Target, copper chaperone PCu(A)C from an Acetobacteraceae bacterium: MRWAAAGFLAASVAAVPAAAEGAIDVSRAWTPAVGQARVDAPIYMTVTNHGDAPDSLVRVRCPADLADATEKHATDRGEGGTAMREVKSLAVPAGGTVTLAPDGSHLMLLNVREPLREGQTFRCSLVFQKAGTIPVEVRVAPGGAKEAP
Starting antibody Fv, heavy-chain and light-chain variable domains: VH: EVQLQESGPSLVKPSQTLSLTCSVTGDSVTRGEKSWIRKFPGNKLEYMGYIDHNGDTYYHPSLKSRISITRDTSKNQYYLQLNSVTTEDTATYYCASGGVLVWGAGTTVTVSS VL: DIVLTQSPATLSVTPGDSVSLSCRASQSVYTFLHWYQQKSHESPRLLIKYAGTLVSGIPSRFSGSGSGTDFTLSINSVETEDFGMYFCQQVLPEFATFGGGTKLEIK

The two are predicted to dock like this:
């Protein structure tokens, strides 16, 4: 109805393209310390979609000198226990919050190059299908931590 | 120490396919992202695309219809194919690892009849 | 695409001078910005990663600063080996983009 008043067919196209800044908020990004190189390390965080359209995390890029790669993992629970698998995307519903946590879906640094020491921080880029690229500062928590520092 | 070396033809005719090889030593070709970048006459740099640790490829939209990046892990090499070249594809081509933290020496390719 | 604008295009100096090179981004790239040096007939060499982190093996006369949209590469007391091209690169979005370069040349 609003589009018809202005006479634009493009009124629906005025919906923000992939540059809807502020729709996705990422907070409390962390990883537990690891005492040795050449192990995998998880990354946990809270992702909130303030927008009215669903979005998906489609790629994670962390510093190339930190680890060999970064993957997105879903955690499946079944009668055989808990299993992790790599996924192509992690959905974030419109108006929803997704918590990446030790017993749930998470990101994984593969084969870290050096130990990750408590108090260290590093930056990764999260690429969302609609919101685009969002930087995230990841904080290294105490070893064995189960929650954000 | 990671080293990258480009190889391939220095002259390609218009409408042909440009094929280049990057040989990686000192690290696995599957470590991190492996990229192709080119530098045009006049010093303009263009990031063409990359292949990730899983072998998935990502191409700059301006090249997506013409570019292919592949790899051979047994040879520790990755490759560029650029189809249907024109004189505007004349450039120095670089392979790069870790995003763009480490660059090869570059190979100059001229597209001319 | 994020546009990086480098200035000046050419900077003519005498060895021993201290200089600053500017890189400005069309939108915030936070600290996801690298600086490269490229001498004639050589590959680019990474100098500064993530706006301000000096790469191992690069002389301490090089430094980087800035965040968001405005970035500076500084060279204290330019040496004759420093002449050449300098490029900034943003690494925030999926495909890196490069500045047009600044040529540092002897006066």
């Amino acid at each position: 109805m609003r589009w018809a008043a202005a006479g634009f067919l493009a009124a629906s196209v005025a919906a923000v393209p992939a540059a809807a800044e502020g729709a996705i908020d990422v907070s409390r990004a962390w990883t537990p310390a690891v005492g040795q190189a050449r192990v995998d390390a998880p990354i946990y965080m809270t992702v909130t979609n303030h927008g009215d359209a669903p979005d998906s995390l489609v790629r994670v890029r962390c510093p190339a000198d930190l680890a060999d790669a970064t993957e997105k993992h879903a955690t499946d629970r079944g009668e055989g226990g808990t299993a992790m698998r790599e996924v192509k995307s992690l959905a974030v519903p419109a108006g929803g919050t997704v918590t990446l946590a030790p017993d749930g879906s998470h990101l994984m640094l593969l084969n870290v190059r050096e130990p990750l020491r408590e108090g260290q921080t590093f930056r990764c880029s999260l690429v969302f299908q609609k919101a685009g690229t969002i930087p995230v500062e990841v904080r290294v928590a105490p070893g064995g931590a189960k929650e954000a520092p | 120490e990671v080293q990258l070396q480009e190889s391939g033809p220095s002259l390609v005719k218009p409408s042909q396919t440009l094929s280049l090889t990057c040989s990686v030593t000192g690290d696995s070709v599957t470590r991190g992202e492996k990229s192709w970048i080119r530098k045009f006459p006049g010093n303009k740099l263009e990031y063409m695309g990359y292949i990730d640790h899983n072998g998935d490829t990502y191409y700059h939209p301006s090249l997506k219809s013409r570019i292919s990046i592949t790899r051979d892990t047994s040879k520790n090499q990755y490759y560029l194919q650029l189809n249907s070249v024109t004189t505007e594809d004349t450039a120095t081509y670089y392979c790069a690892s870790g995003g763009v933290l480490v660059w090869g020496a570059g190979t100059t390719v001229t597209v001319s009849s | 695409d994020i546009v990086l604008t480098q200035s000046p295009a050419t900077l003519s100096v005498t060895p021993g001078d201290s200089v600053s090179l500017s890189c400005r981004a069309s939108q915030s790239v936070y600290t996801f910005l690298h600086w490269y040096q490229q001498k004639s007939h050589e590959s680019p060499r990474l100098l500064i990663k993530y706006a301000g982190t000096l790469v191992s093996g690069i002389p301490s006369r090089f430094s980087g600063s800035g965040s968001g949209t405005d970035f500076t590469l500084s060279i204290n007391s330019v040496e004759t080996e420093d002449f050449g091209m300098y490029f900034c690169q943003q690494v925030l979005p999926e495909f890196a983009t490069f500045g047009g370069g600044t040529k540092l040349e002897i006066k």
The structures, and every judgement of better or worse binding, were computed by a model; nothing here was tested at the bench. Residues are numbered sequentially along each chain, not by an antibody scheme.

The first mutant combined heavy-chain Arg31Tyr, heavy-chain Tyr58Phe and light-chain Leu92Tyr. It was predicted to impair binding, so the start remained the running best. Arg31, in the first heavy-chain CDR, had formed a salt bridge with target Asp68 while sitting near the like-charged target Arg113; Tyr31 kept only the packing against Asp68. In the second heavy-chain CDR, Phe58 still lay against target Arg59 but had lost the hydroxyl that hydrogen-bonded to it. Tyr92, in the third light-chain CDR, kept Leu92's contacts with target Thr133 and Pro135 and added a hydrogen bond to the backbone of Thr133. The lost polar pairing may have outweighed that gain, but the three swaps cannot be separated.

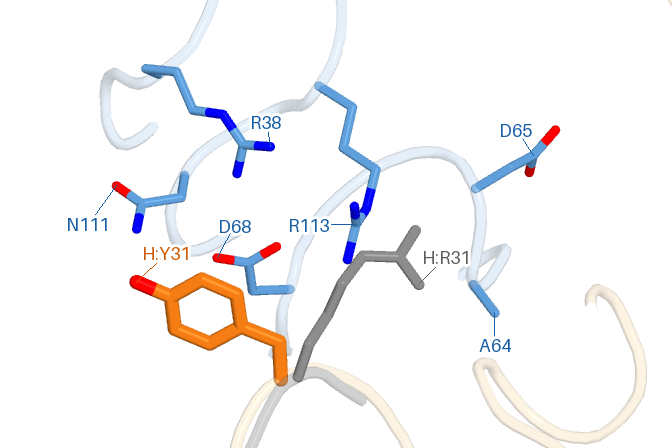
Heavy-chain Arg31Tyr, with the old side chain in gray, the new one in orange and target residues, including Asp68 and Arg113, in blue. Each close-up shows one of several predicted models, with close polar atoms joined by dashes; only those that persist from model to model count as bonds in the text.

The next mutant carried heavy-chain Arg31Ser, Gly32His and Tyr58Trp. The modelled interface was about as good as before, and the running best was kept. Ser31 gave up the salt bridge but hydrogen-bonded to target Asp68 and Arg113. His32 kept the backbone-to-backbone hydrogen bond that Gly32 made with Asp68, and its side chain added hydrogen bonds to Arg113 and to the backbone of target Ala64 and Ala67. Trp58, by contrast, had no lasting contact with the target, whereas Tyr58 had packed against and hydrogen-bonded to Arg59. Gains in the first CDR may have offset losses in the second.

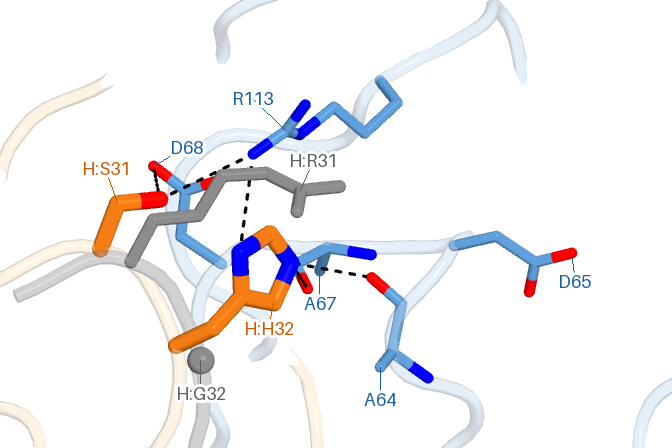
Heavy-chain Arg31Ser and Gly32His, near target Ala64, Asp68 and Arg113.

Heavy-chain Gly98Lys was then paired with light-chain Leu92Gly. This mutant was expected to hurt binding badly, and it was set aside. Gly98, in the third heavy-chain CDR, had only brushed target Ala64, while Leu92 had packed on target Thr133 and Pro135. The model gave no dependable placement for the mutant, so its new contacts cannot be read. Glycine has no side chain with which to replace leucine's greasy contact, which may be part of the problem, but the lysine arrived at the same time.

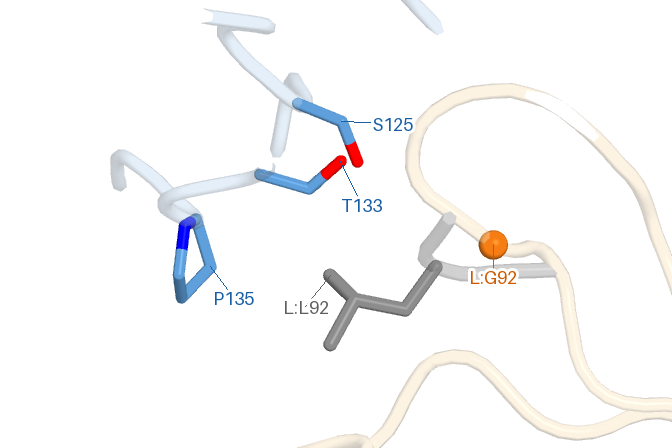
Light-chain Leu92Gly, laid onto the earlier design's pose, beside target Ser125, Thr133 and Pro135.

A single swap followed in the second heavy-chain CDR: His53Lys. The modelled interface deteriorated sharply, and His53 stayed. The histidine had packed on target Ala69 and hydrogen-bonded to target Glu71. Lys53 instead formed salt bridges with Glu71 and target Glu86 and touched target Leu110, while the contact with Ala69 disappeared and neighboring Tyr58 lost its hydrogen bond to Arg59. On paper, a positive charge between two acids looks attractive. The listed contacts do not readily explain so large a loss, a reminder that new salt bridges do not guarantee a better prediction.

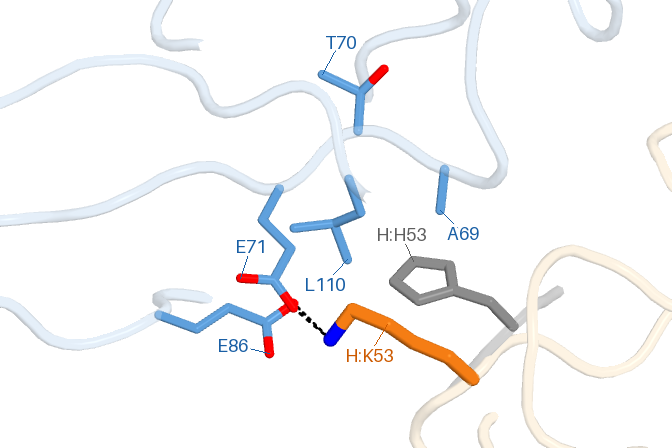
Heavy-chain His53Lys, among target Ala69, Glu71, Glu86 and Leu110.

Three light-chain swaps came next: Tyr30His and Thr31Asp in the first CDR, and Glu94Asp in the third. Together they were predicted to improve binding, and this mutant became the running best. His30 still packed on target Pro135. Thr31 had only grazed target Arg123, whereas Asp31 packed on it and formed a salt bridge. Asp94 kept the salt bridge to Arg59, added one to target Arg61 and retained the backbone hydrogen bond to Arg61, though Tyr58 on the heavy chain lost its hydrogen bond to Arg59. Extra negative charge facing arginines is a plausible reason for the gain, shared among swaps that were not tested apart.

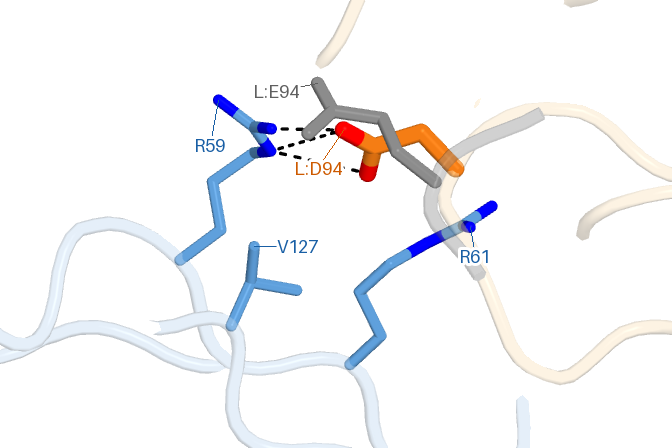
Light-chain Glu94Asp, facing target Arg59 and Arg61, with Val127 nearby.

On that new background, heavy-chain Tyr50Met, Tyr58His and Leu101Ile were tried together. The mutant was expected to hurt binding, and none of the three was carried forward. In the second CDR, Tyr50 had been packing on Arg61; Met50 only skimmed Arg59. His58 kept the packing on Arg59 and gained a hydrogen bond to it. In the third CDR, Leu101 had rested on Ala64 and target Asp65, but Ile101 held no stable contact. Asp94 on the light chain also lost its backbone hydrogen bond to Arg61. The weaker contacts at positions 50 and 101 may account for the decline, although the trial does not divide the blame.

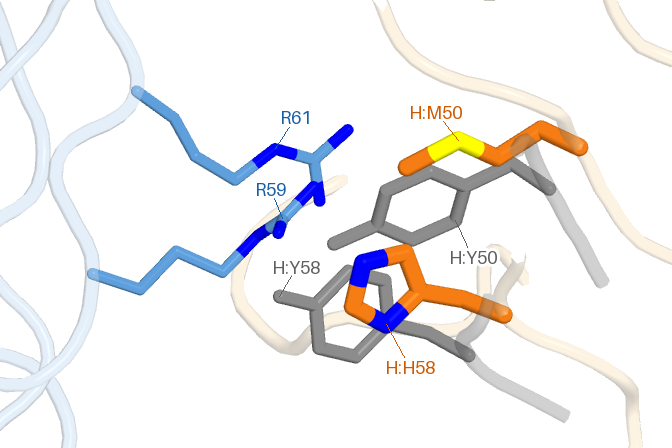
Heavy-chain Tyr58His and Tyr50Met, against target Arg59 and Arg61.

Heavy-chain Glu33Lys was next joined by light-chain His30Tyr and Asp31Gln. Binding was predicted to be strongly impaired, leaving the running best unchanged. Glu33, in the first heavy-chain CDR, had formed a salt bridge with Arg61, and Asp31 had done the same with Arg123, while His30 packed on Pro135. No trustworthy pose emerged for the mutant. Still, lysine would place positive charge where the acid had faced an arginine, and glutamine cannot supply aspartate's charge, so lost charge pairing is a reasonable suspect.

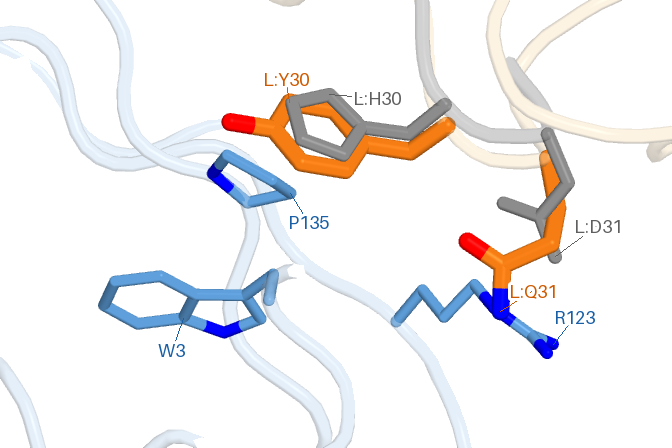
Light-chain His30Tyr and Asp31Gln, laid onto the earlier design's pose, near target Trp3, Arg123 and Pro135.

Light-chain Asp94Gln was then tested alone. The modelled interface deteriorated, and Asp94 was retained. Gln94 packed on Arg59 and kept the backbone hydrogen bond to Arg61, but the salt bridges to both arginines were gone, as was the packing of heavy-chain Tyr50 on Arg61. Because only this side chain changed, the result suggests that its negative charge matters here.

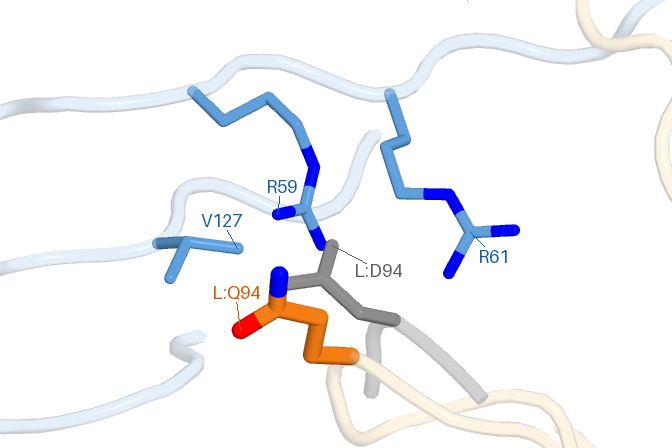
Light-chain Asp94Gln, with target Arg59, Arg61 and Val127.

Another lone swap, light-chain Tyr50Thr, fell in the second CDR. It was predicted to impair binding severely, so the tyrosine stayed. Tyr50 had packed on target Pro63; Thr50 made no lasting contact with the target, and Asp94 lost its salt bridge to Arg61. A small threonine probably cannot replace the broad aromatic surface against proline.

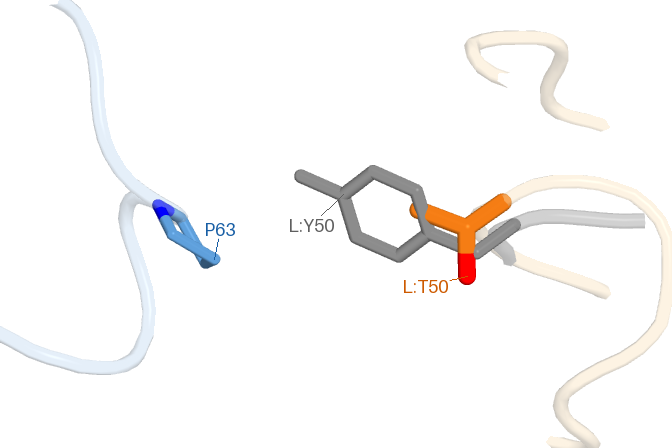
Light-chain Tyr50Thr, beside target Pro63.

The following mutant joined heavy-chain Asp27Glu to light-chain Asp31Glu and Tyr50Trp. It was expected to hurt binding, and the running best stood. Asp27, in the first heavy-chain CDR, had only a marginal contact with Arg113, which Glu27 did not keep. Glu31 carried the same charge as Asp31 but merely grazed Arg123, without the salt bridge. Trp50 still packed on Pro63. The longer glutamate may have suited the spot facing Arg123 less well than aspartate, though the other swaps could also have contributed.

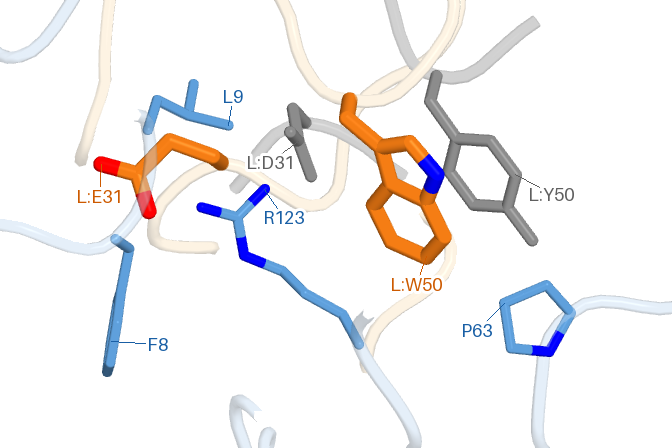
Light-chain Tyr50Trp and Asp31Glu, near target Phe8, Leu9, Pro63 and Arg123.

Heavy-chain Gly99Glu, in the third CDR, was a single swap. The modelled interface grew worse, and Gly99 was kept. The glycine had no steady contact with the target, while Glu99 packed on Pro63 and its side chain hydrogen-bonded to the backbone of Ala64. These contacts look favorable and do not explain the decline.

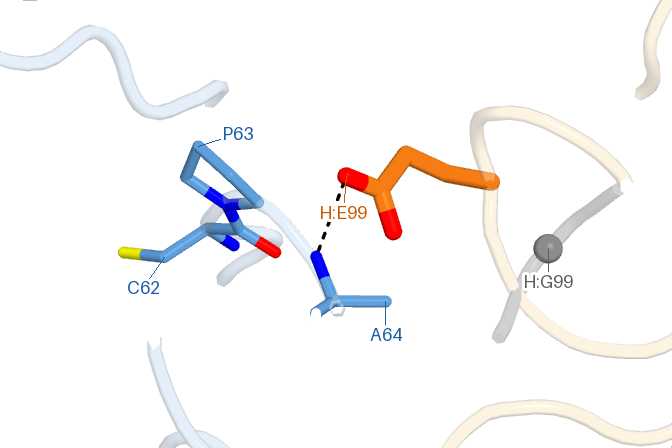
Heavy-chain Gly99Glu, near target Cys62, Pro63 and Ala64.

Heavy-chain Arg31Lys came together with light-chain Ala96Trp. The pair was predicted to improve binding and became the running best. Lys31 preserved both the packing and the salt bridge with Asp68, although it sat close to the like-charged target Arg38. Ala96, in the third light-chain CDR, had made no steady contact, whereas Trp96 packed on Arg61. In exchange, Arg61 lost its backbone hydrogen bond with light-chain Pro93 and its salt bridge with Asp94. The large aromatic surface added over Arg61 may have helped, but the pair was not split.

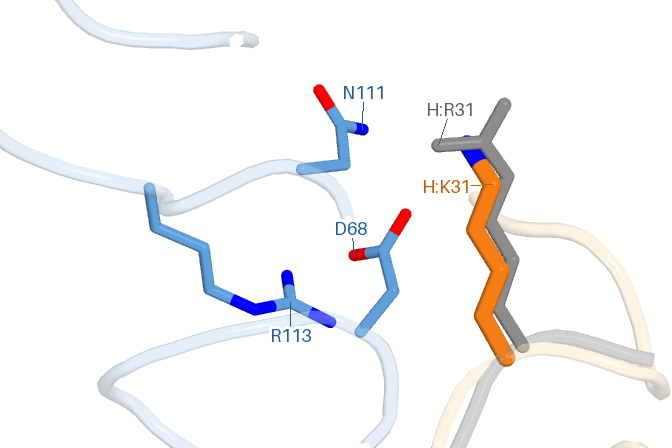
Heavy-chain Arg31Lys, near target Asp68, Asn111 and Arg113.

Light-chain Phe32Asp and Leu92Phe were tried next. Binding was expected to suffer greatly, and both swaps were dropped. Phe32, in the first CDR, had packed on Arg123, target Cys124 and Pro135; Asp32 formed a salt bridge with Arg123 but left the other two uncovered. Phe92 held on to Pro135 and lost Thr133. Elsewhere, light-chain Tyr50 no longer packed on Arg123, nor Asp94 on target Val127. One new salt bridge probably did not repay the lost aromatic packing at position 32.

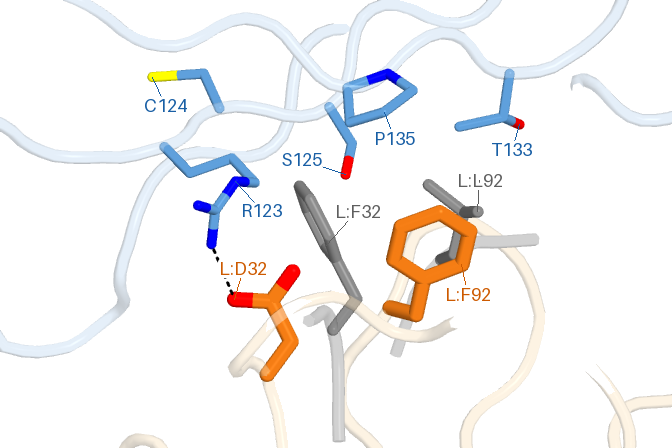
Light-chain Phe32Asp and Leu92Phe, among target Arg123, Cys124, Thr133 and Pro135.

Light-chain Val91Ser, in the third CDR, was tested by itself. The mutant was predicted to improve binding, and it became the running best. Both valine and serine made only a marginal contact with target Ser125, so the direct contacts leave the gain unexplained.

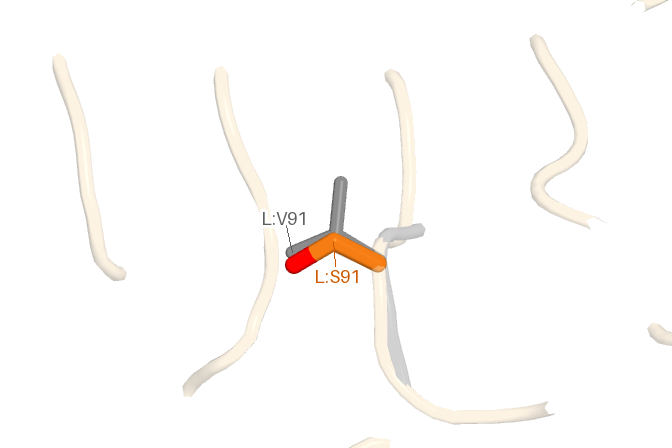
Light-chain Val91Ser, with the old binder laid onto the new pose and no target residue close enough to be drawn.

Finally, heavy-chain Leu101Met was combined with light-chain Tyr50Arg. The modelled interface deteriorated severely, and neither swap was adopted. Met101 kept Leu101's packing on Ala64 and Asp65. Arg50 formed a salt bridge with Asp65 but lost Tyr50's packing on Pro63 and Arg123, and light-chain Leu92 let go of Thr133. Losing the aromatic ring at position 50 is the likelier culprit, though the pairing leaves some doubt.

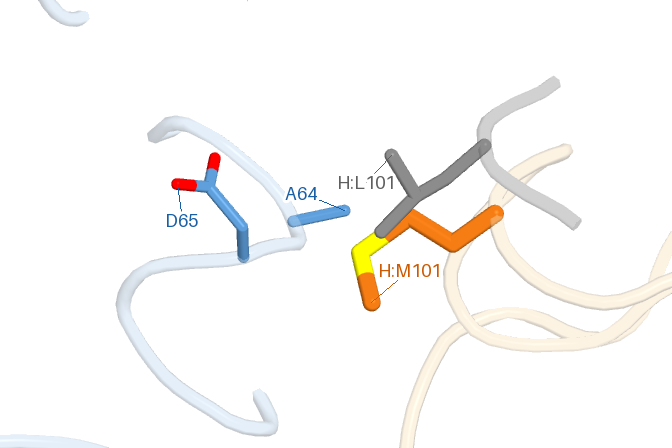
Heavy-chain Leu101Met, beside target Ala64 and Asp65.

The overall best was therefore the Val91Ser mutant, which also carried heavy-chain Arg31Lys and light-chain Tyr30His, Thr31Asp, Glu94Asp and Ala96Trp. It was predicted to bind far better than the start.
Final design, heavy and light chains: VH: EVQLQESGPSLVKPSQTLSLTCSVTGDSVTKGEKSWIRKFPGNKLEYMGYIDHNGDTYYHPSLKSRISITRDTSKNQYYLQLNSVTTEDTATYYCASGGVLVWGAGTTVTVSS VL: DIVLTQSPATLSVTPGDSVSLSCRASQSVHDFLHWYQQKSHESPRLLIKYAGTLVSGIPSRFSGSGSGTDFTLSINSVETEDFGMYFCQQSLPDFWTFGGGTKLEIK

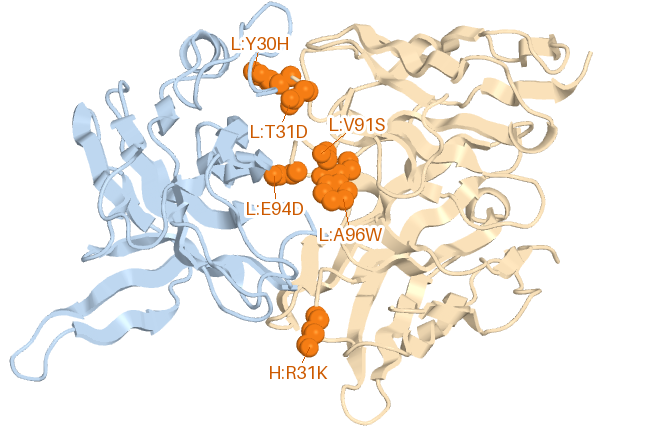
The whole final complex, target in pale blue and binder in pale orange, with side chains that differ from the start shown as orange spheres.

What the predictions favored was a binder that answers this target's arginines with acids and aromatic rings. On the light chain, position 94 wanted a negative charge for Arg59: aspartate sat in the improved designs, and removing its charge alone hurt. Aspartate at position 31 paired with Arg123; glutamine and glutamate appeared only in poorer combinations. Tyr50 deserved protection, since threonine alone was costly, and tryptophan and arginine also came in losing mutants. Phe32 and Leu92 covered the patch around Thr133 and Pro135, and no combination replacing either one helped. Trp96 over Arg61 and Ser91 were worth keeping, the first with shared credit and the second without a clear reason.

On the heavy chain, Glu33 faced Arg61, and the mutant reversing its charge failed, though in company. His53 should stay, as lysine alone was harmful. Position 31 lay against Asp68: lysine joined a winning pair, and serine was tolerated in a mixed mutant. Tyr50, Tyr58 and Leu101 were best left alone, since no mutant changing them improved on the running best. Gly99 was better without a glutamate. Above all, the predictions warned against giving up aromatic or greasy packing for a new salt bridge, and against judging a swap by its added contacts alone.